The starting design was a 71-residue, three-helix minibinder against molybdopterin-guanine dinucleotide biosynthesis protein B from Paenibacillus. Helix 1 lay along the target, with helices 2 and 3 touching on either side. Nothing here was measured; all structures and outcomes were computed.

Target sequence: MSWQEVKPPVWQIVGYKNSGKTTLVCSLVERLAAKGVRTAVIKHDAHDFDIDHPGTDSYRHRKSGAGAVALVSSRRTAVIEETETGLDELIGRFSAYDMILVEGFKQAEYPKIVMVRSQEDHSLVSQLTSVNAIVSWLTNDAMKGSMDVHPGSVPIFGINDTGRITEWLLHHSKHDTTE

Starting binder: QTERENKIFLLILQYIAGRKYYAKRGEPEKFKEFLKELEKVLRKFGFPSAEEAQKEHEKSLAKALKAKKKQ

Predicted structure:
């Protein structure tokens, strides 16, 4: 192939409930923004949800049967669609951003950072594809040297290593365009 | 002791993820190099191989899950 469409790198952050996924995603977004990297975030929610509150105009529009509602201001756009949208389509909608972070979607095959809180999470790591890094509650500063294996390995980070994780993400995202 | 157990566990996770990582990339020689370094560390904890460390961990995990379900 002599030409290929440029797409932003996509990284999944996966883990069981209360593993620190949202905290890590927020920290990465903040650090990436400080470096001029614009991110989009996609989150899987397994339960029904409402973004708007009863009594708002958009809530009334939806409850009246609207299949979609858009709210627009000078600083923000929100779109609520009353149908499921697949991960690949959502990623395509965010192609103008510099990086896309996906919280969840365990069965998808994008490169993953896996949150590990306890030894019971062994089965999660065993089930996943494309695990590229592990972020663990079980590390401390004394473990860093023993956890650094050959370059190109699956590194282990602590939950507070967000600066190192950010630098790692930027470095490894440069190589995602080769196919 | 718990710190020791955590180090062993994280090394086992690296092995599990690393094996799949290099298999997907078609890089068996790089996996052999990775495994050599990983097993050097595991031998300091008394495991002759990553496979034996994983097997032992899985036995311990199965015991812990059975005990937890009886609560």
């Amino acid at each position: 192939m002599s030409w290929q469409e440029v797409k932003p790198p996509v990284w999944q952050i996966v883990g069981y409930k209360n593993s620190g996924k949202t905290t890590l995603v927020c920290s990465l977004v903040e650090r990436l923004a400080a470096k001029g990297v614009r991110t989009a975030v996609i989150k899987h929610d397994a339960h029904d949800f409402d973004i708007d509150h009863p009594g708002t105009d958009s809530y009334r529009h939806r409850k009246s049967g609207a299949g979609a509602v858009a709210l627009v201001s000078s600083r923000r756009t929100a779109v609520i669609e009353e149908t499921e949208t697949g991960l690949d389509e959502l990623i395509g909608r965010f192609s103008a951003y510099d990086m896309i972070l996906v919280e969840g979607f365990k069965q998808a095959e994008y490169p993953k950072i896996v949150m590990v809180r306890s030894q019971e999470d062994h089965s999660l790591v065993s089930q996943l594809t494309s695990v590229n890094a592990i972020v663990s509650w079980l590390t401390n500063d004394a473990m860093k040297g023993s956890m650094d294996v050959h370059p190109g390995s699956v590194p282990i980070f602590g939950i507070n290593d967000t600066g190192r994780i950010t630098e790692w993400l930027l470095h490894h995202s440069k190589h995602d365009t080769t196919e | 002791q718990t710190e020791r157990e955590n180090k062993i566990f994280l090394l086992i996770l690296q092995y599990i993820a690393g094996r799949k990582y290099y298999a997907k990339r078609g890089e068996p020689e790089k996996f052999k190099e990775f495994l050599k370094e990983l097993e050097k560390v595991l031998r300091k904890f008394g495991f002759p191989s990553a496979e034996e460390a994983q097997k032992e961990h899985e036995k311990s995990l199965a015991k812990a899950l059975k005990a937890k379900k009886k609560q």

Residues numbered above 100 here belong to the target, and the rest to the binder. Helix 1 covered a hydrophobic patch that included Val116, Leu138, Met147, Val154 and Ile156. Helix 2 met the target loop around His150, and helix 3 lay against Gln119, Glu120 and His122. Each round mutated the reference, meaning the best design so far.

Round 1 changed Glu5 to Ala and Phe9 to Met. Glu5 had grazed Gln119, while Phe9 had nestled among Val116, Ser118, Gln119, His122 and Leu138. Predicted affinity went down, and the variant was dropped. Met9 kept only Gln119 and Leu138, and Ala5 made no lasting contact, suggesting that a flexible chain filled the ring's place poorly.

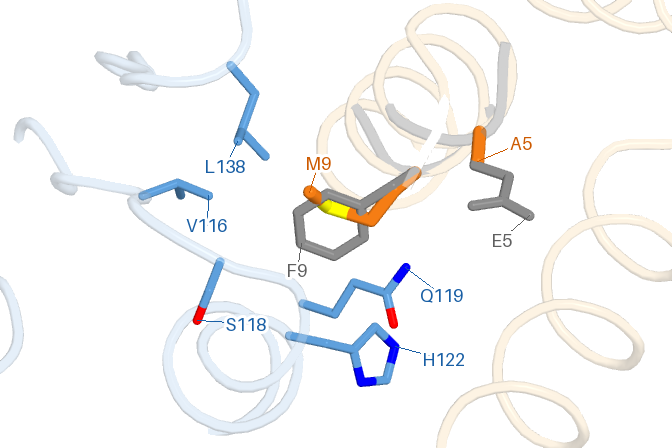
Phe9 to Met and Glu5 to Ala, old side chains gray and new ones orange, with target Val116, Ser118, Gln119, His122 and Leu138 in blue. The close-ups each come from a single predicted structure, whose polar contacts are dashed; the text counts only contacts that most of the models share.

Round 2 changed Thr2 to Ser and Ser49 to Thr, at loop positions with no stable hold on the target. The result was a probable wash, and the reference stood. Neither new residue engaged the target, which likely explained the tie.

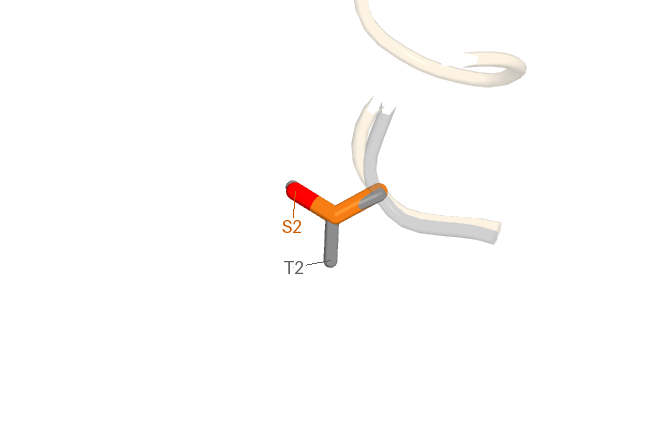
Thr2 to Ser, with no target residue near enough to draw.

Round 3 combined Phe9 to His, Ala17 to Val and Val41 to Ile. Phe9 had sat by Gln119 and His122, Ala17 against Val131 and Val154, and Val41 just within reach of Ser146. The variant was predicted to perform far worse than the reference and was discarded. His9 hydrogen-bonded to His122 and the other two kept their partners, but the Asn6 bond to Gln119 and the Gln14 bond to the Met147 backbone disappeared. Helix 1 may have been seated less well.

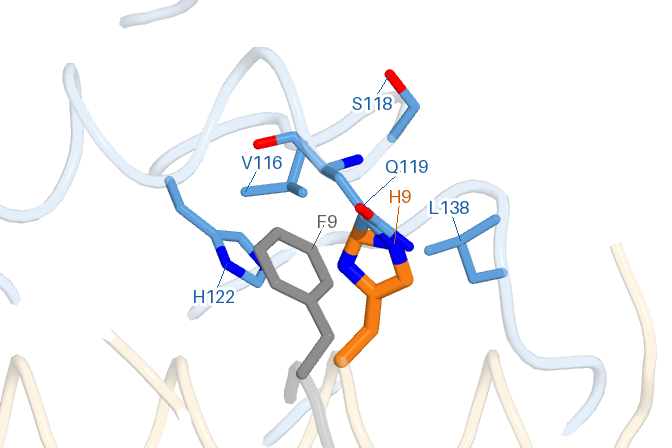
Phe9 to His beside target Val116, Ser118, Gln119, His122 and Leu138.

Round 4 paired Phe9 to His, in the same niche, with Gly18 to Asn, where the glycine had only brushed Val154. Predicted binding went up, and this became the reference. His9 hydrogen-bonded to the Ser118 backbone, while Asn18 lay against Ser153 and Val154 and bonded to the Val154 backbone. Giving that loop a polar partner plausibly helped, though neither mutation was tested alone.

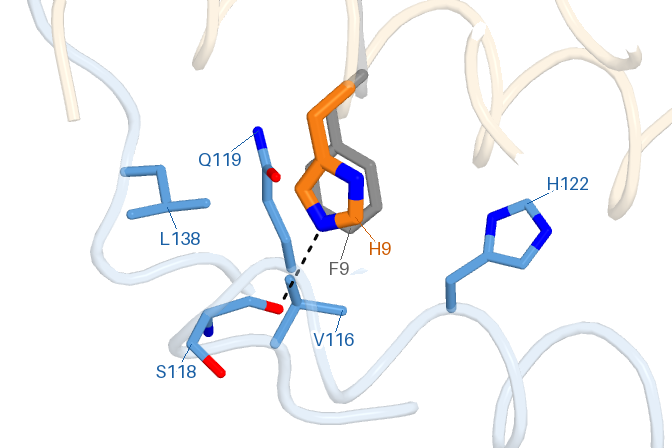
Phe9 to His among target Val116, Ser118, Gln119, His122 and Leu138.

Round 5 changed Thr2 to Ser, Ala17 to Val and His57 to Phe. Thr2 had been free of the target, Ala17 had touched Val131 and Val154, and His57 had skimmed Gln119 and His122. Predicted affinity rose, and all three mutations joined the reference. Val17 also reached Ile134, Phe57 settled against Gln119 and His122, and His9 switched its bond to His122. Fuller hydrophobic packing was the likely gain. His9 and Val17 were thus compatible here, so their showing in round 3 may have reflected Ile41 or the different background.

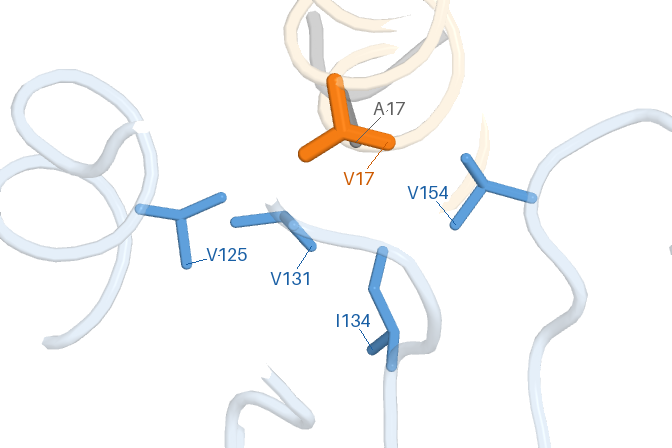
Ala17 to Val with target Val125, Val131, Ile134 and Val154.

Round 6 changed Gln14 to Leu, Lys69 to Arg and Lys70 to Ala. Gln14 had bonded to the Met147 backbone and touched Ile156; both lysines were off the interface. The result was a probable large impairment, and it was not kept. Leu14 retained Ile156 but could not form the hydrogen bond, a possible cause, and Tyr21 lost Asn132.

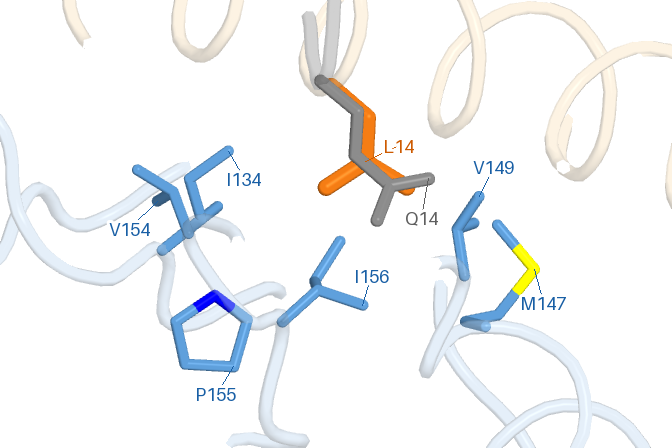
Gln14 to Leu near target Ile134, Met147, Val149, Val154 and Ile156.

Round 7 changed Lys7 to Glu and Phe31 to Tyr. Lys7 had touched Met143 and Met147 and bonded to Ser146, while Phe31 had no target partner. The variant was modelled on par with the reference, which stayed. Glu7 kept Met143 and the Ser146 bond, so charge seemed to matter little there.

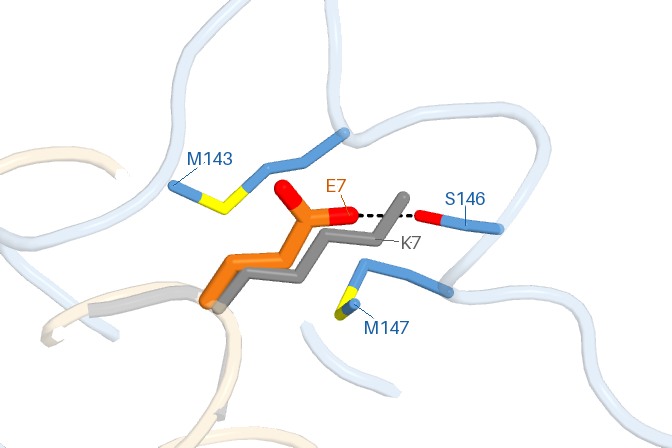
Lys7 to Glu with target Met143, Ser146 and Met147.

Round 8 combined His9 to Asn, Leu10 to Tyr and Tyr22 to His. His9 had engaged Gln119 and His122, Leu10 had rested on Leu138 and Ile156, and Tyr22 had bonded to the Gly152 and Ser153 backbones. Predicted binding fell sharply, leaving the reference unchanged. The binder shifted: Asn9 touched His122, Tyr10 reached from Thr139 to Asp148, and His22 lost the target. The bulkier Tyr10 may have forced the move.

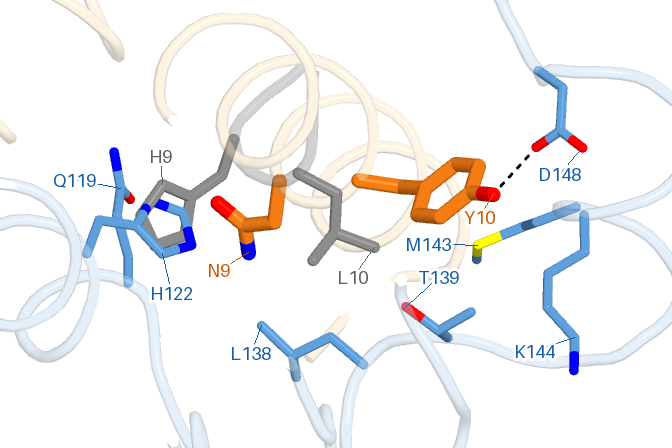
Leu10 to Tyr and His9 to Asn near target Gln119, His122, Leu138, Met143 and Asp148.

Round 9 paired Gln14 to Leu with Glu37 to Ala. Gln14 had held the Met147 backbone, and Glu37 had scarcely reached Val149. Predicted affinity dropped steeply, and the pair was set aside. Ala37 met Val149 and His150, but Phe34 and Leu38 lost contacts on that loop, and Tyr21 again left Asn132. These losses may have compounded the missing bond at position 14.

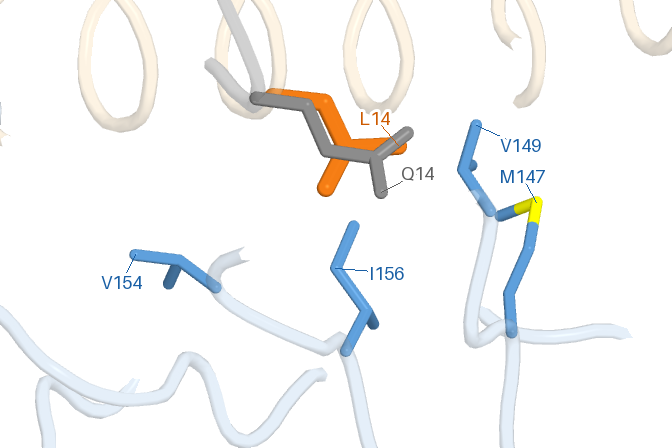
Gln14 to Leu with target Met147, Val149, Val154 and Ile156.

Round 10 changed Gln14 to Tyr and Tyr22 to Val, replacing side chains bonded to target backbone at Met147, Gly152 and Ser153. This was a probable severe impairment and was dropped. The binder could not be placed reliably, so losing those bonds was only a tentative explanation.

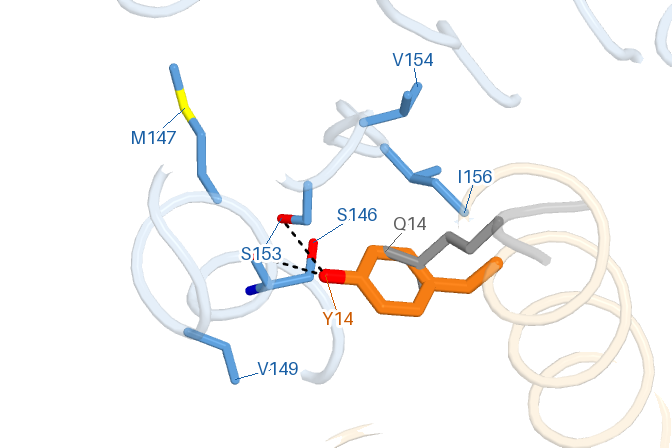
Gln14 to Tyr near target Ser146, Met147, Val149, Val154 and Ile156.

Round 11 paired Gln14 to Leu with Val41 to Glu. Gln14 had engaged Met147 and Ile156, and Val41 had no lasting target contact. The variant was predicted to perform about as well as the reference, which was retained. Leu14 again touched only Ile156, while Glu41 reached Ser146 and Tyr21 kept Asn132. Glu41 may have compensated, so the Gln14 bond did not appear indispensable.

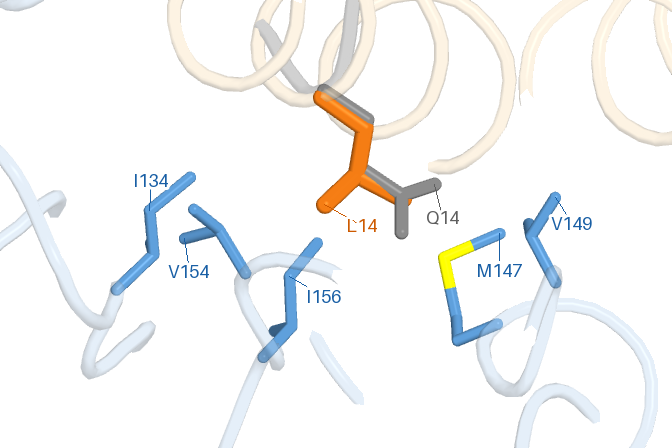
Gln14 to Leu beside target Ile134, Met147, Val149, Val154 and Ile156.

Round 12 combined Asn18 to Val, Phe34 to Ser and Phe57 to Ser. Asn18 had bonded to Val154, Phe34 had covered Val149, His150 and Ser153, and Phe57 had leaned on Gln119 and His122. Expected binding went far down, and the variant was discarded. No trustworthy placement emerged; removing both rings and a backbone bond may have undermined the interface and the helical bundle together.

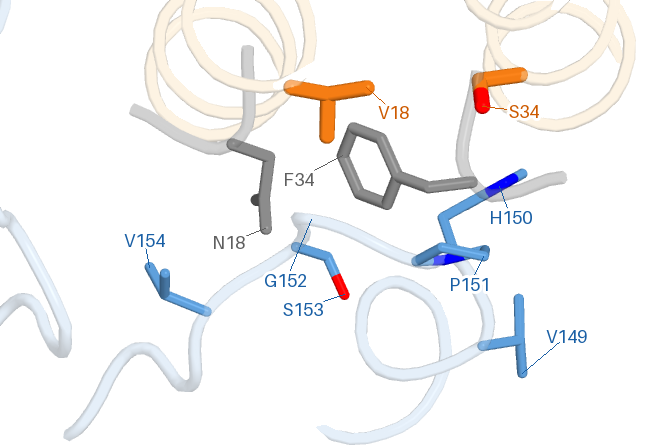
Asn18 to Val and Phe34 to Ser along the target loop from Val149 to Val154.

Round 13 changed Leu65 to Tyr and Lys68 to Asn. Leu65 had touched Glu120, with which Lys68 formed a salt bridge. Predicted affinity declined, and the reference held. Neither replacement stayed in touch with the target, and His9 lost its bond to His122. Leaving Glu120 without a positive partner probably contributed.

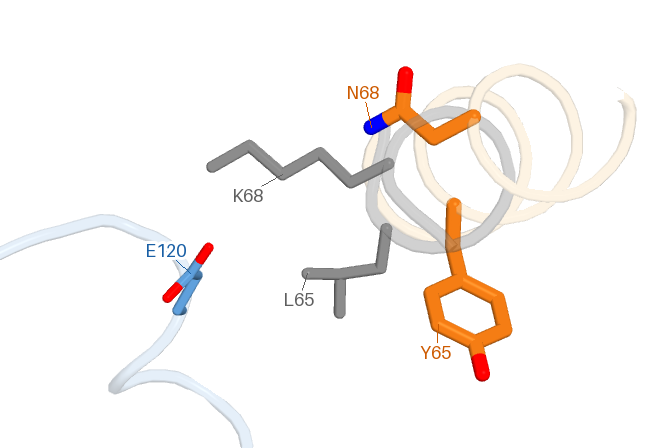
Lys68 to Asn and Leu65 to Tyr with target Glu120.

Round 14 changed Lys30 to Ile, Leu38 to Ser and Leu61 to Ile. Lys30 had grazed His150, Leu38 had rested on Val149, and Leu61 on Gln119 and His122. The outcome was a probable major impairment, and nothing was carried forward. Ile30 still grazed His150, Ser38 nearly lost Val149, and Ile61 kept only His122. Thinner packing on both flanks may have loosened helix 1, where His9, Tyr21 and Tyr22 also lost contacts.

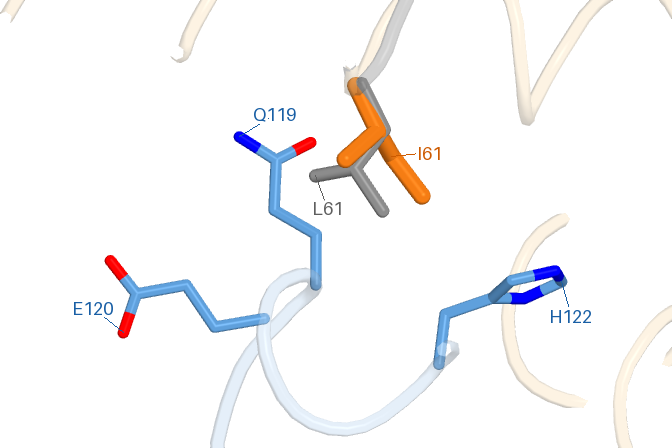
Leu61 to Ile with target Gln119, Glu120 and His122.

Round 15 changed Asn18 to Thr and Tyr22 to His, both previously bonded to target backbone between Gly152 and Val154. The variant was modelled level with the reference and did not replace it. Thr18 kept the Val154 bond and His22 the Gly152 bond, suggesting that other hydrogen-bonding side chains could serve.

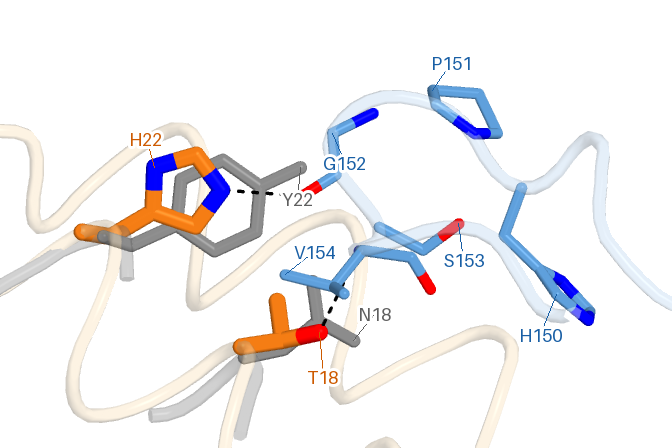
Asn18 to Thr and Tyr22 to His along target His150 to Val154.

Round 16 combined Leu11 to Trp, Phe57 to Leu and Leu65 to Pro. Leu11 had touched Met147, Phe57 both Gln119 and His122, and Leu65 Glu120. Predicted binding fell heavily, and the variant was dropped. Trp11 kept Met147, Leu57 kept only His122, and Pro65 lost contact. Proline may have disrupted helix 3, though its effect was not isolated.

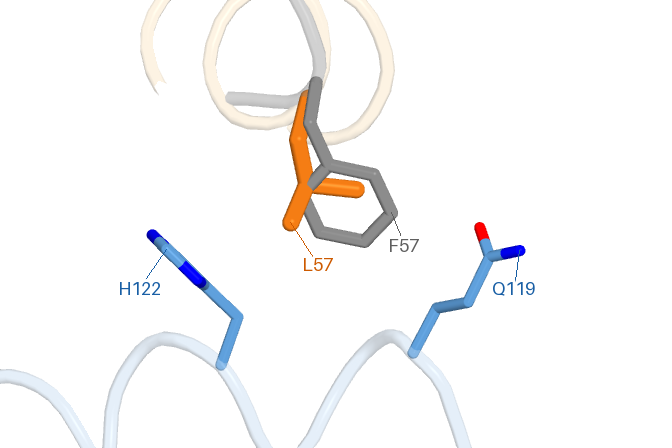
Phe57 to Leu with target Gln119 and His122.

The best design came from round 5 and carried Thr2 to Ser, Phe9 to His, Ala17 to Val, Gly18 to Asn and His57 to Phe. It was predicted to bind far better than the start, with a confidently modelled interface.

Final binder: QSERENKIHLLILQYIVNRKYYAKRGEPEKFKEFLKELEKVLRKFGFPSAEEAQKEFEKSLAKALKAKKKQ

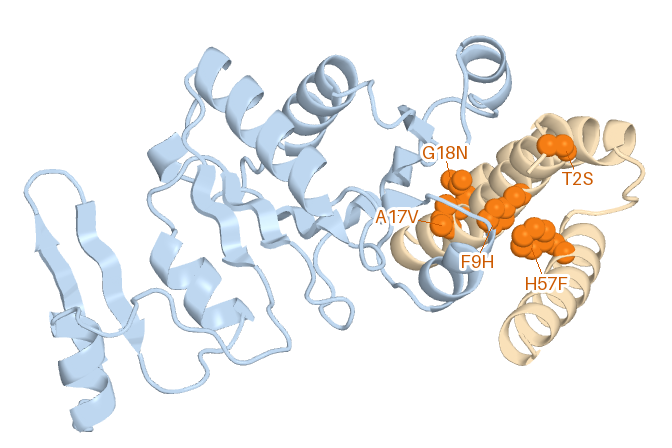
The final complex, with the target pale blue, the binder pale orange and side chains that differ from the start as orange spheres.

Overall, the predictions favored a helix 1 that laid moderate-sized hydrophobic side chains at positions 10, 11, 13 and 17 on the target's nonpolar patch, with a ring at 9 beside His122. They favored hydrogen bonds to target backbone from Gln at 14, Asn or Thr at 18, and Tyr at 22, where His also served alongside Thr18. On the flanks they favored Phe34 and Leu38 against Val149, Phe57 and Leu61 against Gln119 and His122, and Leu65 and Lys68 at Glu120. Mostly on the evidence of combined mutations, they disfavored extra bulk at 10, Ser in place of the flanking hydrophobic residues, loss of the salt bridge, proline in helix 3, and replacing Gln14, except by Leu together with Glu41.